# Side-chain changes in an antibody Fv against a Pam3 gp18 domain protein

The target is a Bacillota protein containing a cyanophage baseplate Pam3 plug gp18 domain; the sequence used may cover only one domain. Its site comprises an N-terminal loop, a short helix and neighbouring strands.

Target sequence: MKNEYIPIDKELCPYEFSIQIGVELFRIEVLYNDVGDFFSVSLYREEEALVLGEKLVYGVPLFADMYTQAFPAPTIVPLDESGEENTVTYDNLGDSVFLVVDNQ

Starting Fv: VH: QVQLVQSGAEVQKPGASVKVSCKASGYSILDLHMNWVRQATGQGLEWMGWMIVRLNMFGYAQKFQGRVTLTRNTSISTAYMELTSLRSEDTAVYYCATGPLDLRSVDYYFEYWGQGTLVTVSS VL: DIQLTQSPSSLSASVGDSVTITCRASQGISNPLAWYQQRPGKVPEVLIYAVSSLHSGVPSRFSGSGSGTDFTLTISSLQPEDVATYYCQKYSIYSSTFGQGTRLEIK

A model of the two together, with the target as the first chain:
């Protein structure tokens, strides 16, 4: 299902939520840096930090280093499916650019 | 048009746990955002937490962090709220509340409400 | 965390009156503000969303307005069935806050 998205409330940053990725539950924290106009995410499993401060970069899968773990995970990629955007900004995230989920 | 039917009233002792169910019909539960709200007698509405059911994505109000757990069973169209370490001040009516999920929208107000479940905590 | 404070806490008015209930946010909010009516012994029901949008089936005597930190619900031509407690809500997919409620009674 190529149209699933992880919604982000850019006005609420900083905030966190739990989500199932693959068969496991994780906690994601979302931050916005207004000086550089970018978002970053941190990934936790229980109390363990797995990824800290990964920048949302257009077209780059999040948590790519986790793919070398013992289990596959769906890819999460900031994309504009129309192809007209090439960056992730405060103005376009949630408007034209979305965190697209690909459940292998 | 969504209909939410909750489990029946519960009486519990301090320190126990309660799990309230909320069954959705008239709409696929996978296409709903689900929230839990409680109301003590004569008091206001208090939001407890949220779930995007399709994604098993959820979060909790700070006051309830560590005591509340939201889960789902999509095969029977049911969401659950479990509250642990109950105290007398947890005596309240617990509501599930929902609306259609649109991941590109911000209109996540609570359009449909369950009938409420009275949870009484007494020694 | 955003706090919502409603005013007044309660009021009493006559059928036909116009009443106004206010909701003040502790910091500015954009658009996602709703109003709910809870009649005695009933579950809450949404009246207004997005500050001023009337939910389907809600009588036109209800209206909402405001921006920034100050929001209002107005009930024109009060009817006997409007006896209820009214709540404002700031909503989002990840967080929600209710005002403490305003109880409306008919004289």
């Amino acid at each position: 299902m190529k149209n699933e998205y992880i919604p982000i409330d850019k006005e609420l940053c900083p905030y966190e939520f739990s989500i199932q990725i693959g068969v496991e539950l994780f906690r994601i924290e979302v931050l916005y840096n207004d000086v550089g106009d970018f978002f970053s995410v941190s990934l936790y499993r229980e109390e363990e930090a797995l990824v800290l401060g990964e920048k949302l970069v257009y077209g780059v899968p999040l948590f790519a280093d986790m793919y070398t773990q013992a289990f596959p995970a769906p890819t999460i990629v900031p994309l504009d499916e129309s192809g007209e955007e090439n960056t992730v900004t405060y103005d376009n995230l949630g408007d034209s650019v979305f965190l697209v989920v690909d459940n292998q | 048009q969504v209909q939410l039917v909750q489990s029946g009233a519960e009486v519990q002792k301090p320190g126990a746990s309660v799990k309230v169910s909320c069954k959705a019909s008239g709409y696929s539960i996978l296409d709903l955002h689900m929230n839990w709200v409680r109301q003590a007698t004569g008091q206001g509405l208090e939001w407890m937490g949220w779930m995007i059911v399709r994604l098993n994505m959820f979060g909790y109000a700070q006051k309830f962090q560590g005591r509340v757990t939201l889960t789902r069973n999509t095969s029977i169209s049911t969401a659950y709220m479990e509250l642990t370490s109950l105290r007398s001040e947890d005596t309240a009516v617990y509501y599930c509340a929902t609306g259609p999920l649109d991941l590109r929208s911000v209109d996540y107000y609570f359009e449909y409400w369950g009938q409420g479940t009275l949870v009484t905590v007494s020694s | 965390d955003i706090q919502l404070t409603q005013s007044p806490s309660s009021l009493s008015a006559s059928v036909g009156d116009s009443v106004t209930i206010t909701c003040r946010a502790s910091q500015g909010i954009s658009n996602p503000l709703a109003w709910y009516q809870q009649r005695p012994g009933k579950v809450p029901e949404v009246l207004i969303y997005a500050v001023s949008s009337l939910h389907s089936g809600v009588p036109s005597r209800f209206s909402g307005s405001g921006s920034g930190t100050d929001f209002t619900l107005t009930i024109s031509s009060l009817q006997p069935e409007d006896v209820a407690t009214y709540y404002c809500q700031k909503y989002s997919i990840y967080s929600s806050t209710f005002g403490q409620g305003t109880r409306l009674e008919i004289k």

None of these binders has been made or assayed, and all structures and binding effects are predictions. Numbering is sequential along each chain. Binder residues are marked heavy or light, and all others belong to the target. Each design modifies the current lead, initially the starting Fv.

## The strand edge and the acidic patch

The heavy F58→M design is predicted to bind about as strongly as the current lead, which stays. In CDR-H2, methionine keeps the backbone hydrogen bond and packing with target S18 but no longer reaches L25. That contact therefore appears dispensable here.

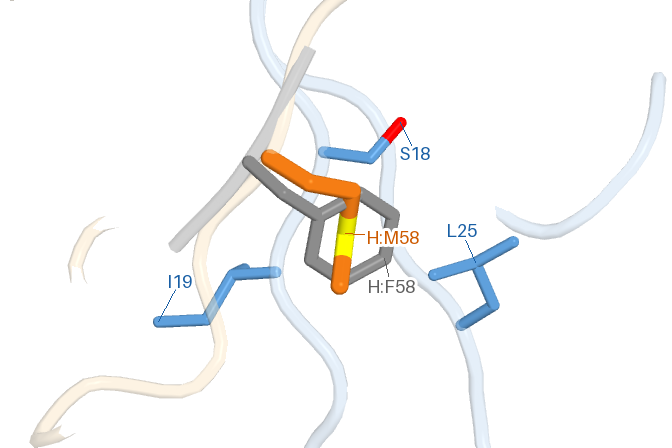
Heavy F58→M beside target S18, I19 and L25, with the old side chain gray, the new one orange and target residues blue. Here and below, any dashes link polar atoms that lie close in one sampled model; some don't hold up in repeat predictions, and the text doesn't count them.

Carrying light S30→K + S92→Y, the binder is expected to attach more firmly, and it becomes the current lead. In CDR-L1, lysine replaces a hydrogen bond to target E11 with packing. In CDR-L3, tyrosine lies against D9 and L12, where serine only grazes D9. Heavy V106 gains contact with P7 and D9, while heavy L103 and light I93 leave P7. Added aromatic surface and positive charge near acidic residues may both help, but their effects are not separated.

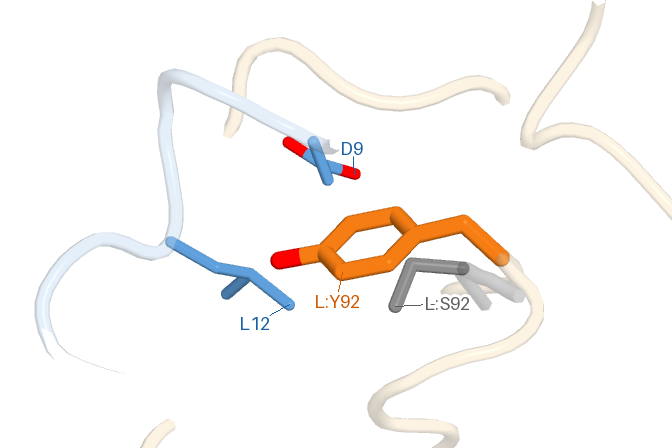
Light S92→Y beside target D9 and L12.

Heavy L55→F gives a worse predicted binder and is dropped. This CDR-H2 leucine only skims the target, whereas phenylalanine rests on E4 and Y5 and gains a backbone hydrogen bond with Q20. The added contacts do not explain the decline.

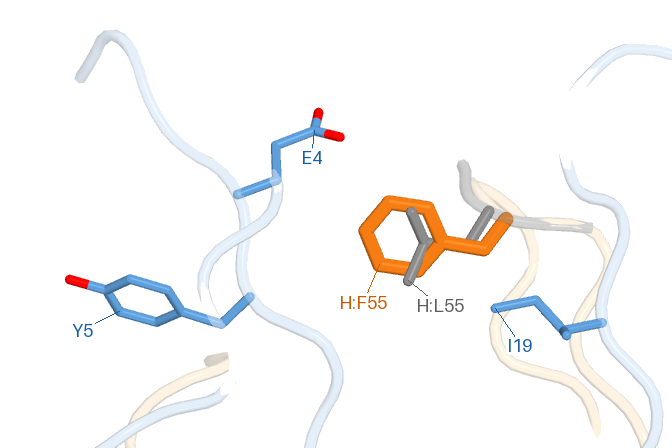
Heavy L55→F beside target E4, Y5 and I19.

Against the target, heavy I52→E performs better than the current lead in the prediction and is carried forward. The CDR-H2 isoleucine touches target P7, but glutamate has no stable partner. Elsewhere, target E11 gains a salt bridge with light K90, a hydrogen bond from the light K30 backbone and packing with light Y92, while heavy-chain contacts with E4, P7 and Q20 thin out. The benefit may be indirect, through a shift toward the light chain.

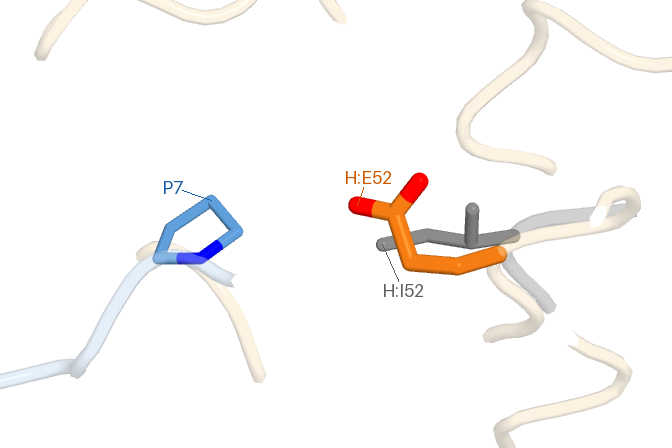
Heavy I52→E beside target P7.

## CDR-L3 and the short helix

For light Y92→H, predicted binding moves sharply downward, and tyrosine stays. Tyrosine covers target E11 and L12, while histidine only brushes D9 and E11. The light K90 salt bridge disappears, as do backbone hydrogen bonds from light K30 and light I93. The larger ring probably supports this whole group of contacts.

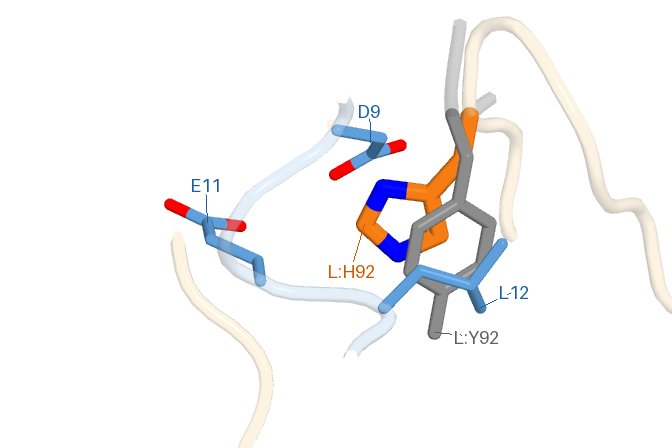
Light Y92→H beside target D9, E11 and L12.

In the model, light Y94→H seems to bind more strongly than the current lead, which it replaces. Histidine preserves packing with target P7, D9 and Y15 and the backbone bond to D9, but hydrogen-bonds to Y15 instead of the P7 backbone. Heavy E52 and heavy M57 now meet P7, and heavy N56 regains a hydrogen bond to Q20, although light K30 loses its bond to E11 and light I93 leaves P7. The smaller polar ring may let the chains seat better together.

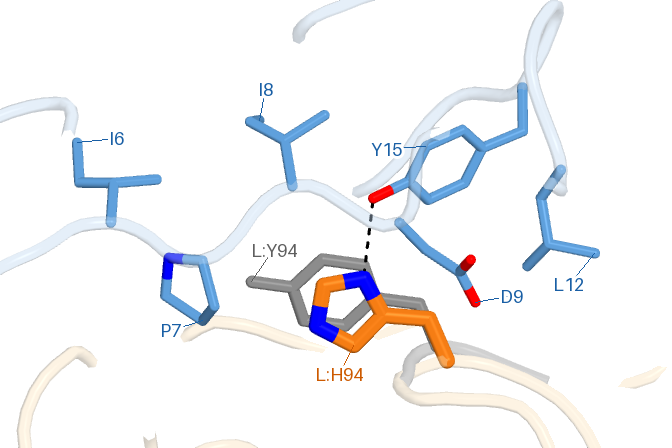
Light Y94→H among target P7, D9, L12 and Y15.

## The heavy-chain loops and adjoining CDR-L3

With heavy R104→E, the binder is expected to attach with similar firmness, so the change is not kept. This CDR-H3 arginine hydrogen-bonds to target Y5, lies against Y5 and F98, and forms a salt bridge with E81. Glutamate holds none of these, suggesting that they add little net benefit.

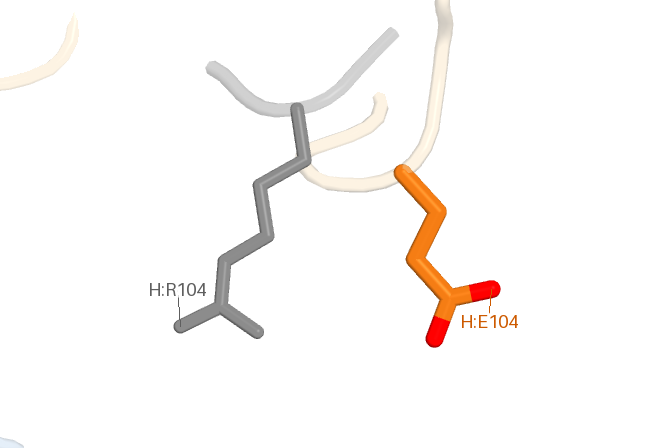
Heavy R104→E, with the old binder laid onto the new pose and no target residue close enough to draw.

Heavy N56→Y brings essentially no change in predicted binding, and asparagine stays. At this CDR-H2 position, tyrosine trades the side-chain hydrogen bond to target Q20 for contact with L25. Packing and backbone pairing with Q20 persist, which may explain the tolerance.

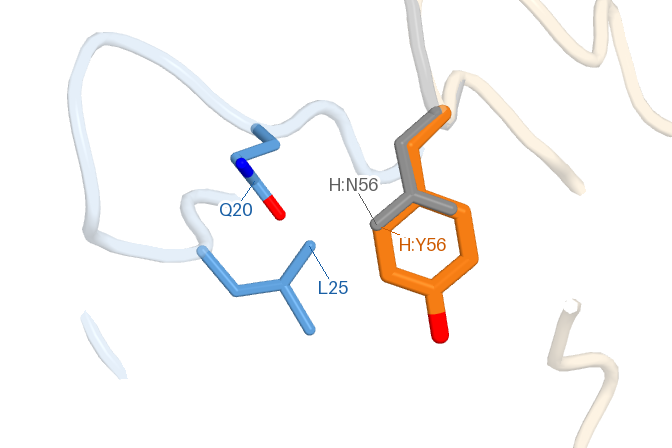
Heavy N56→Y beside target Q20 and L25.

The heavy M57→W + light S95→Y design performs far worse than the current lead in the prediction and is discarded. In CDR-H2, methionine sits among target I6, P7, F17 and I19, whereas tryptophan reaches only I6 and I19. Heavy E52 and heavy L55 also lose their packing. In CDR-L3, tyrosine touches L12 as serine does. A bulky ring may fit the hydrophobic cluster poorly, though either change could be responsible.

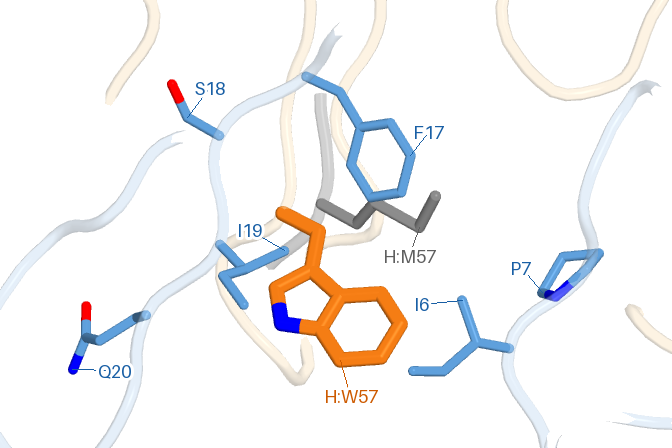
Heavy M57→W among target I6, P7, F17 and I19.

For heavy N56→F + light K90→H, predicted binding stays about level, and neither change is adopted. Phenylalanine, like tyrosine, keeps backbone pairing with target Q20, loses the side-chain bond and reaches L25. Histidine in CDR-L3 gives up the salt bridge to E11, which thus appears nonessential unless the phenylalanine compensates.

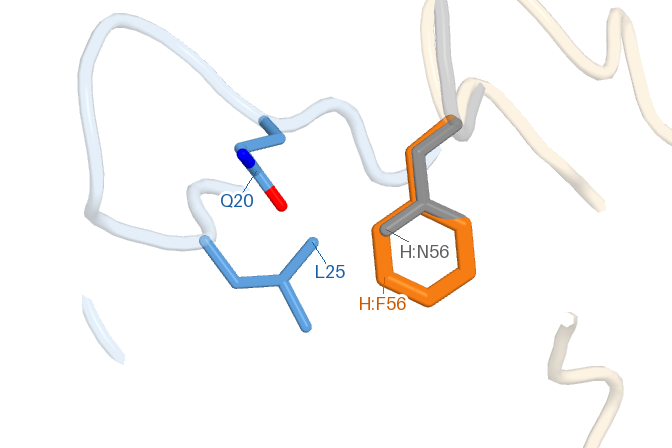
Heavy N56→F beside target Q20 and L25.

The heavy F58→I + light H94→K design is predicted to bind far less strongly than the current lead and is set aside. The original phenylalanine contacts target S18 and L25, and the histidine contacts P7, D9 and Y15. The altered binder cannot be placed reliably, so its contacts are unknown and neither change can be singled out.

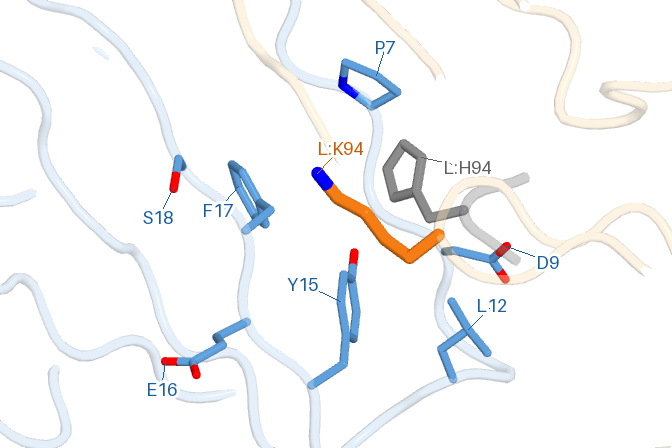
Light H94→K with target P7, D9, Y15 and F17.

Carrying heavy M57→I + R104→W, the binder is expected to attach much less firmly, and the current lead stands. Isoleucine retains target I6, F17 and I19 but misses P7, while tryptophan keeps only packing with Y5. Heavy W50, heavy E52 and heavy L55 lose contacts too. A branched residue may unsettle CDR-H2, but its effect is not isolated.

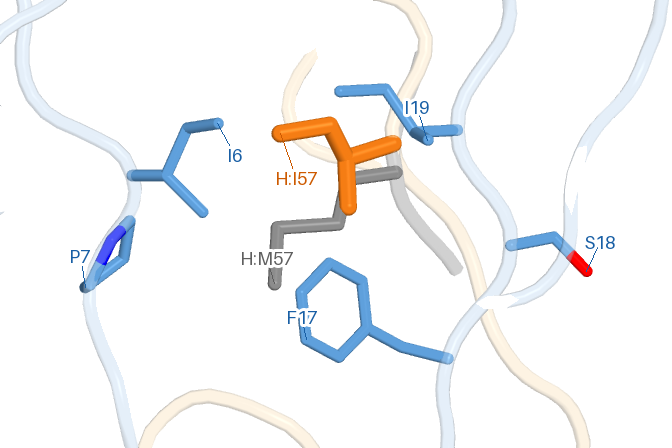
Heavy M57→I among target I6, P7, F17 and I19.

Heavy F58→H + R104→F yields a far worse predicted binder and is dropped. Histidine retains the contacts with target S18 and L25, while the CDR-H3 phenylalanine loses arginine's hold on Y5, E81 and F98. Backbone pairing with Q20 moves from heavy N56 to heavy L55. This shift, or a more polar ring beside L25, could contribute, but the cause is unresolved.

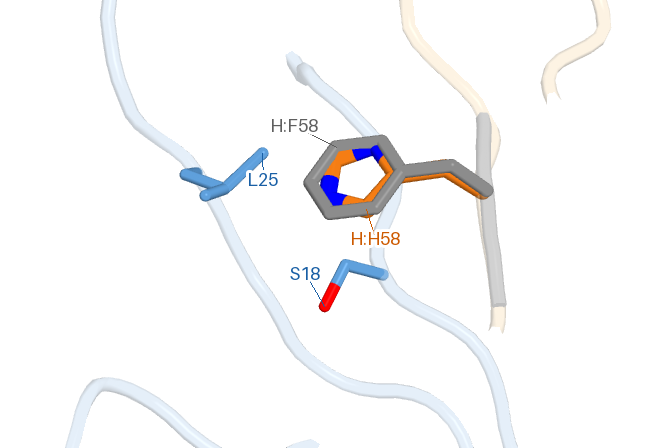
Heavy F58→H beside target S18 and L25.

Against the target, heavy N56→I + light I93→K is computed to perform on par with the current lead, which is retained. Isoleucine loses the side-chain bond to target Q20 but keeps packing and backbone pairing. The CDR-L3 lysine preserves packing and a backbone bond with D9 and also touches P7. Both positions seem to work largely through their backbones.

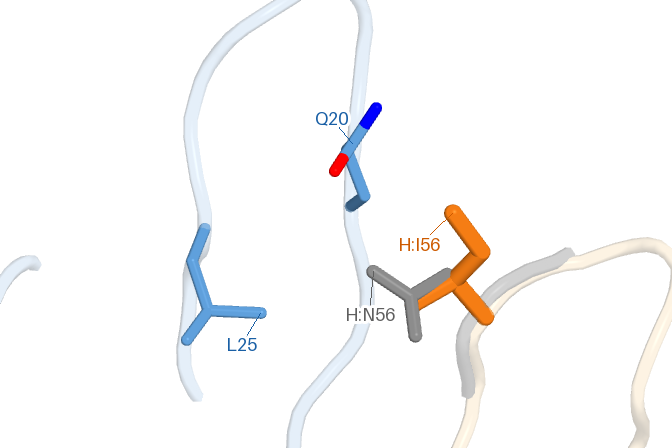
Heavy N56→I beside target Q20 and L25.

For heavy F58→L, predicted binding moves downward, so phenylalanine stays. Leucine holds target S18 and loses L25, but so does the tolerated methionine, so that loss alone is no explanation. Here heavy E52, heavy R54 and heavy L55 also leave the N-terminal loop as CDR-L3 gains contacts. The branched side chain may seat CDR-H2 differently.

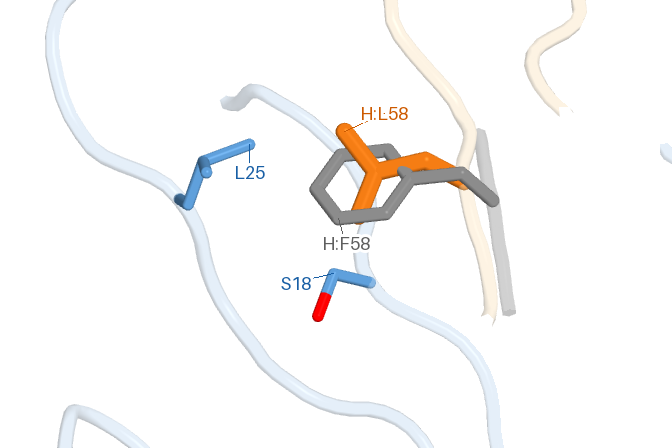
Heavy F58→L beside target S18 and L25.

In the model, heavy R104→I seems to bind about as strongly as the current lead, and it is not kept. Like glutamate, isoleucine gives up steady contact with target Y5, E81 and F98, again suggesting that these interactions are expendable.

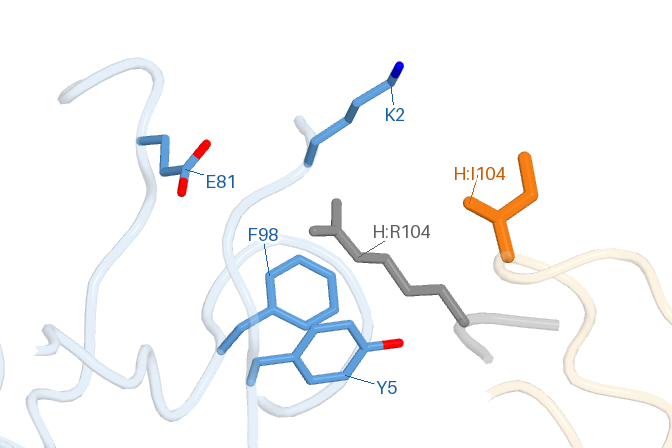
Heavy R104→I with target K2, Y5, E81 and F98.

With heavy M57→L, the binder is expected to attach less firmly, and methionine stays. Leucine keeps target I6, F17 and I19 but loses P7, as do heavy E52 and light H94. New CDR-H3 backbone bonds to Y5 apparently do not compensate. Every replacement for this methionine misses P7, suggesting that its flexible, unbranched chain spans the cluster best. That contact is unlikely to be the whole reason, since the favorable heavy I52→E design also lacks it.

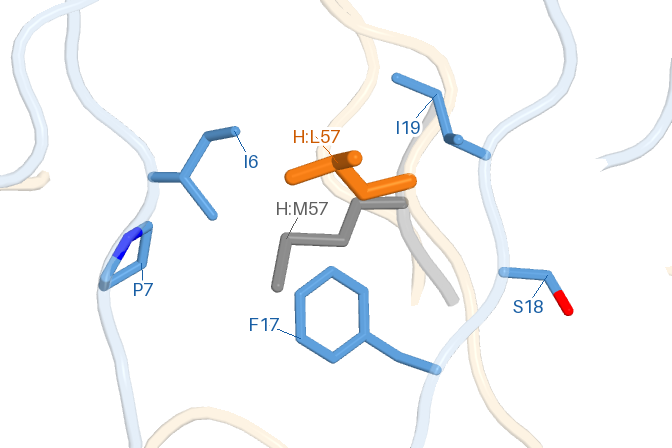
Heavy M57→L among target I6, P7, F17 and I19.

## The whole interface

The best design combines light S30→K + light S92→Y + heavy I52→E + light Y94→H. It is predicted to bind far better than the starting Fv, and its interface is modelled with confidence.

Final Fv: VH: QVQLVQSGAEVQKPGASVKVSCKASGYSILDLHMNWVRQATGQGLEWMGWMEVRLNMFGYAQKFQGRVTLTRNTSISTAYMELTSLRSEDTAVYYCATGPLDLRSVDYYFEYWGQGTLVTVSS VL: DIQLTQSPSSLSASVGDSVTITCRASQGIKNPLAWYQQRPGKVPEVLIYAVSSLHSGVPSRFSGSGSGTDFTLTISSLQPEDVATYYCQKYYIHSSTFGQGTRLEIK

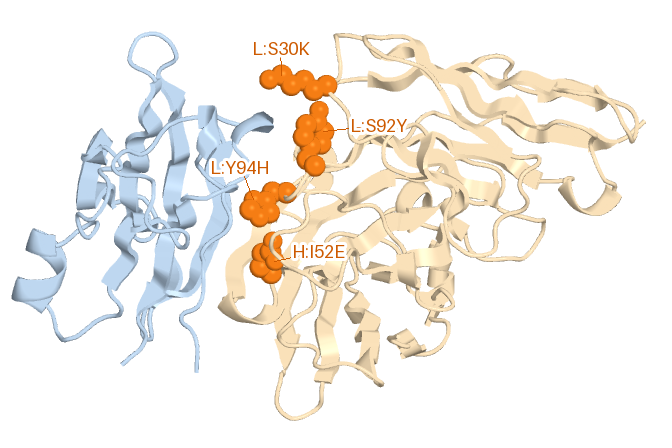
The final complex, with the target pale blue, the binder pale orange and side chains that differ from the start as orange spheres.

The predictions favor an interface carried by CDR-H2 and CDR-L3. On the heavy chain, they favor methionine at 57 among target I6, P7, F17 and I19, phenylalanine or methionine at 58 along S18, and glutamate over isoleucine at 52. On the light chain, they favor a large aromatic tyrosine at 92 against target E11 and L12, and a compact, hydrogen-bonding histidine at 94 beside Y15. Light K30 is retained, but its own contribution is unknown.

Heavy 56 and light 93 accept other side chains while their backbone bonds persist. Heavy 104 can lose its contacts, although aromatics there appear only in pairs that fare poorly. The predictions argue against phenylalanine at heavy 55, histidine at light 92, and leucine at heavy 57 or 58, and less directly against other branched or bulkier residues at those last two positions.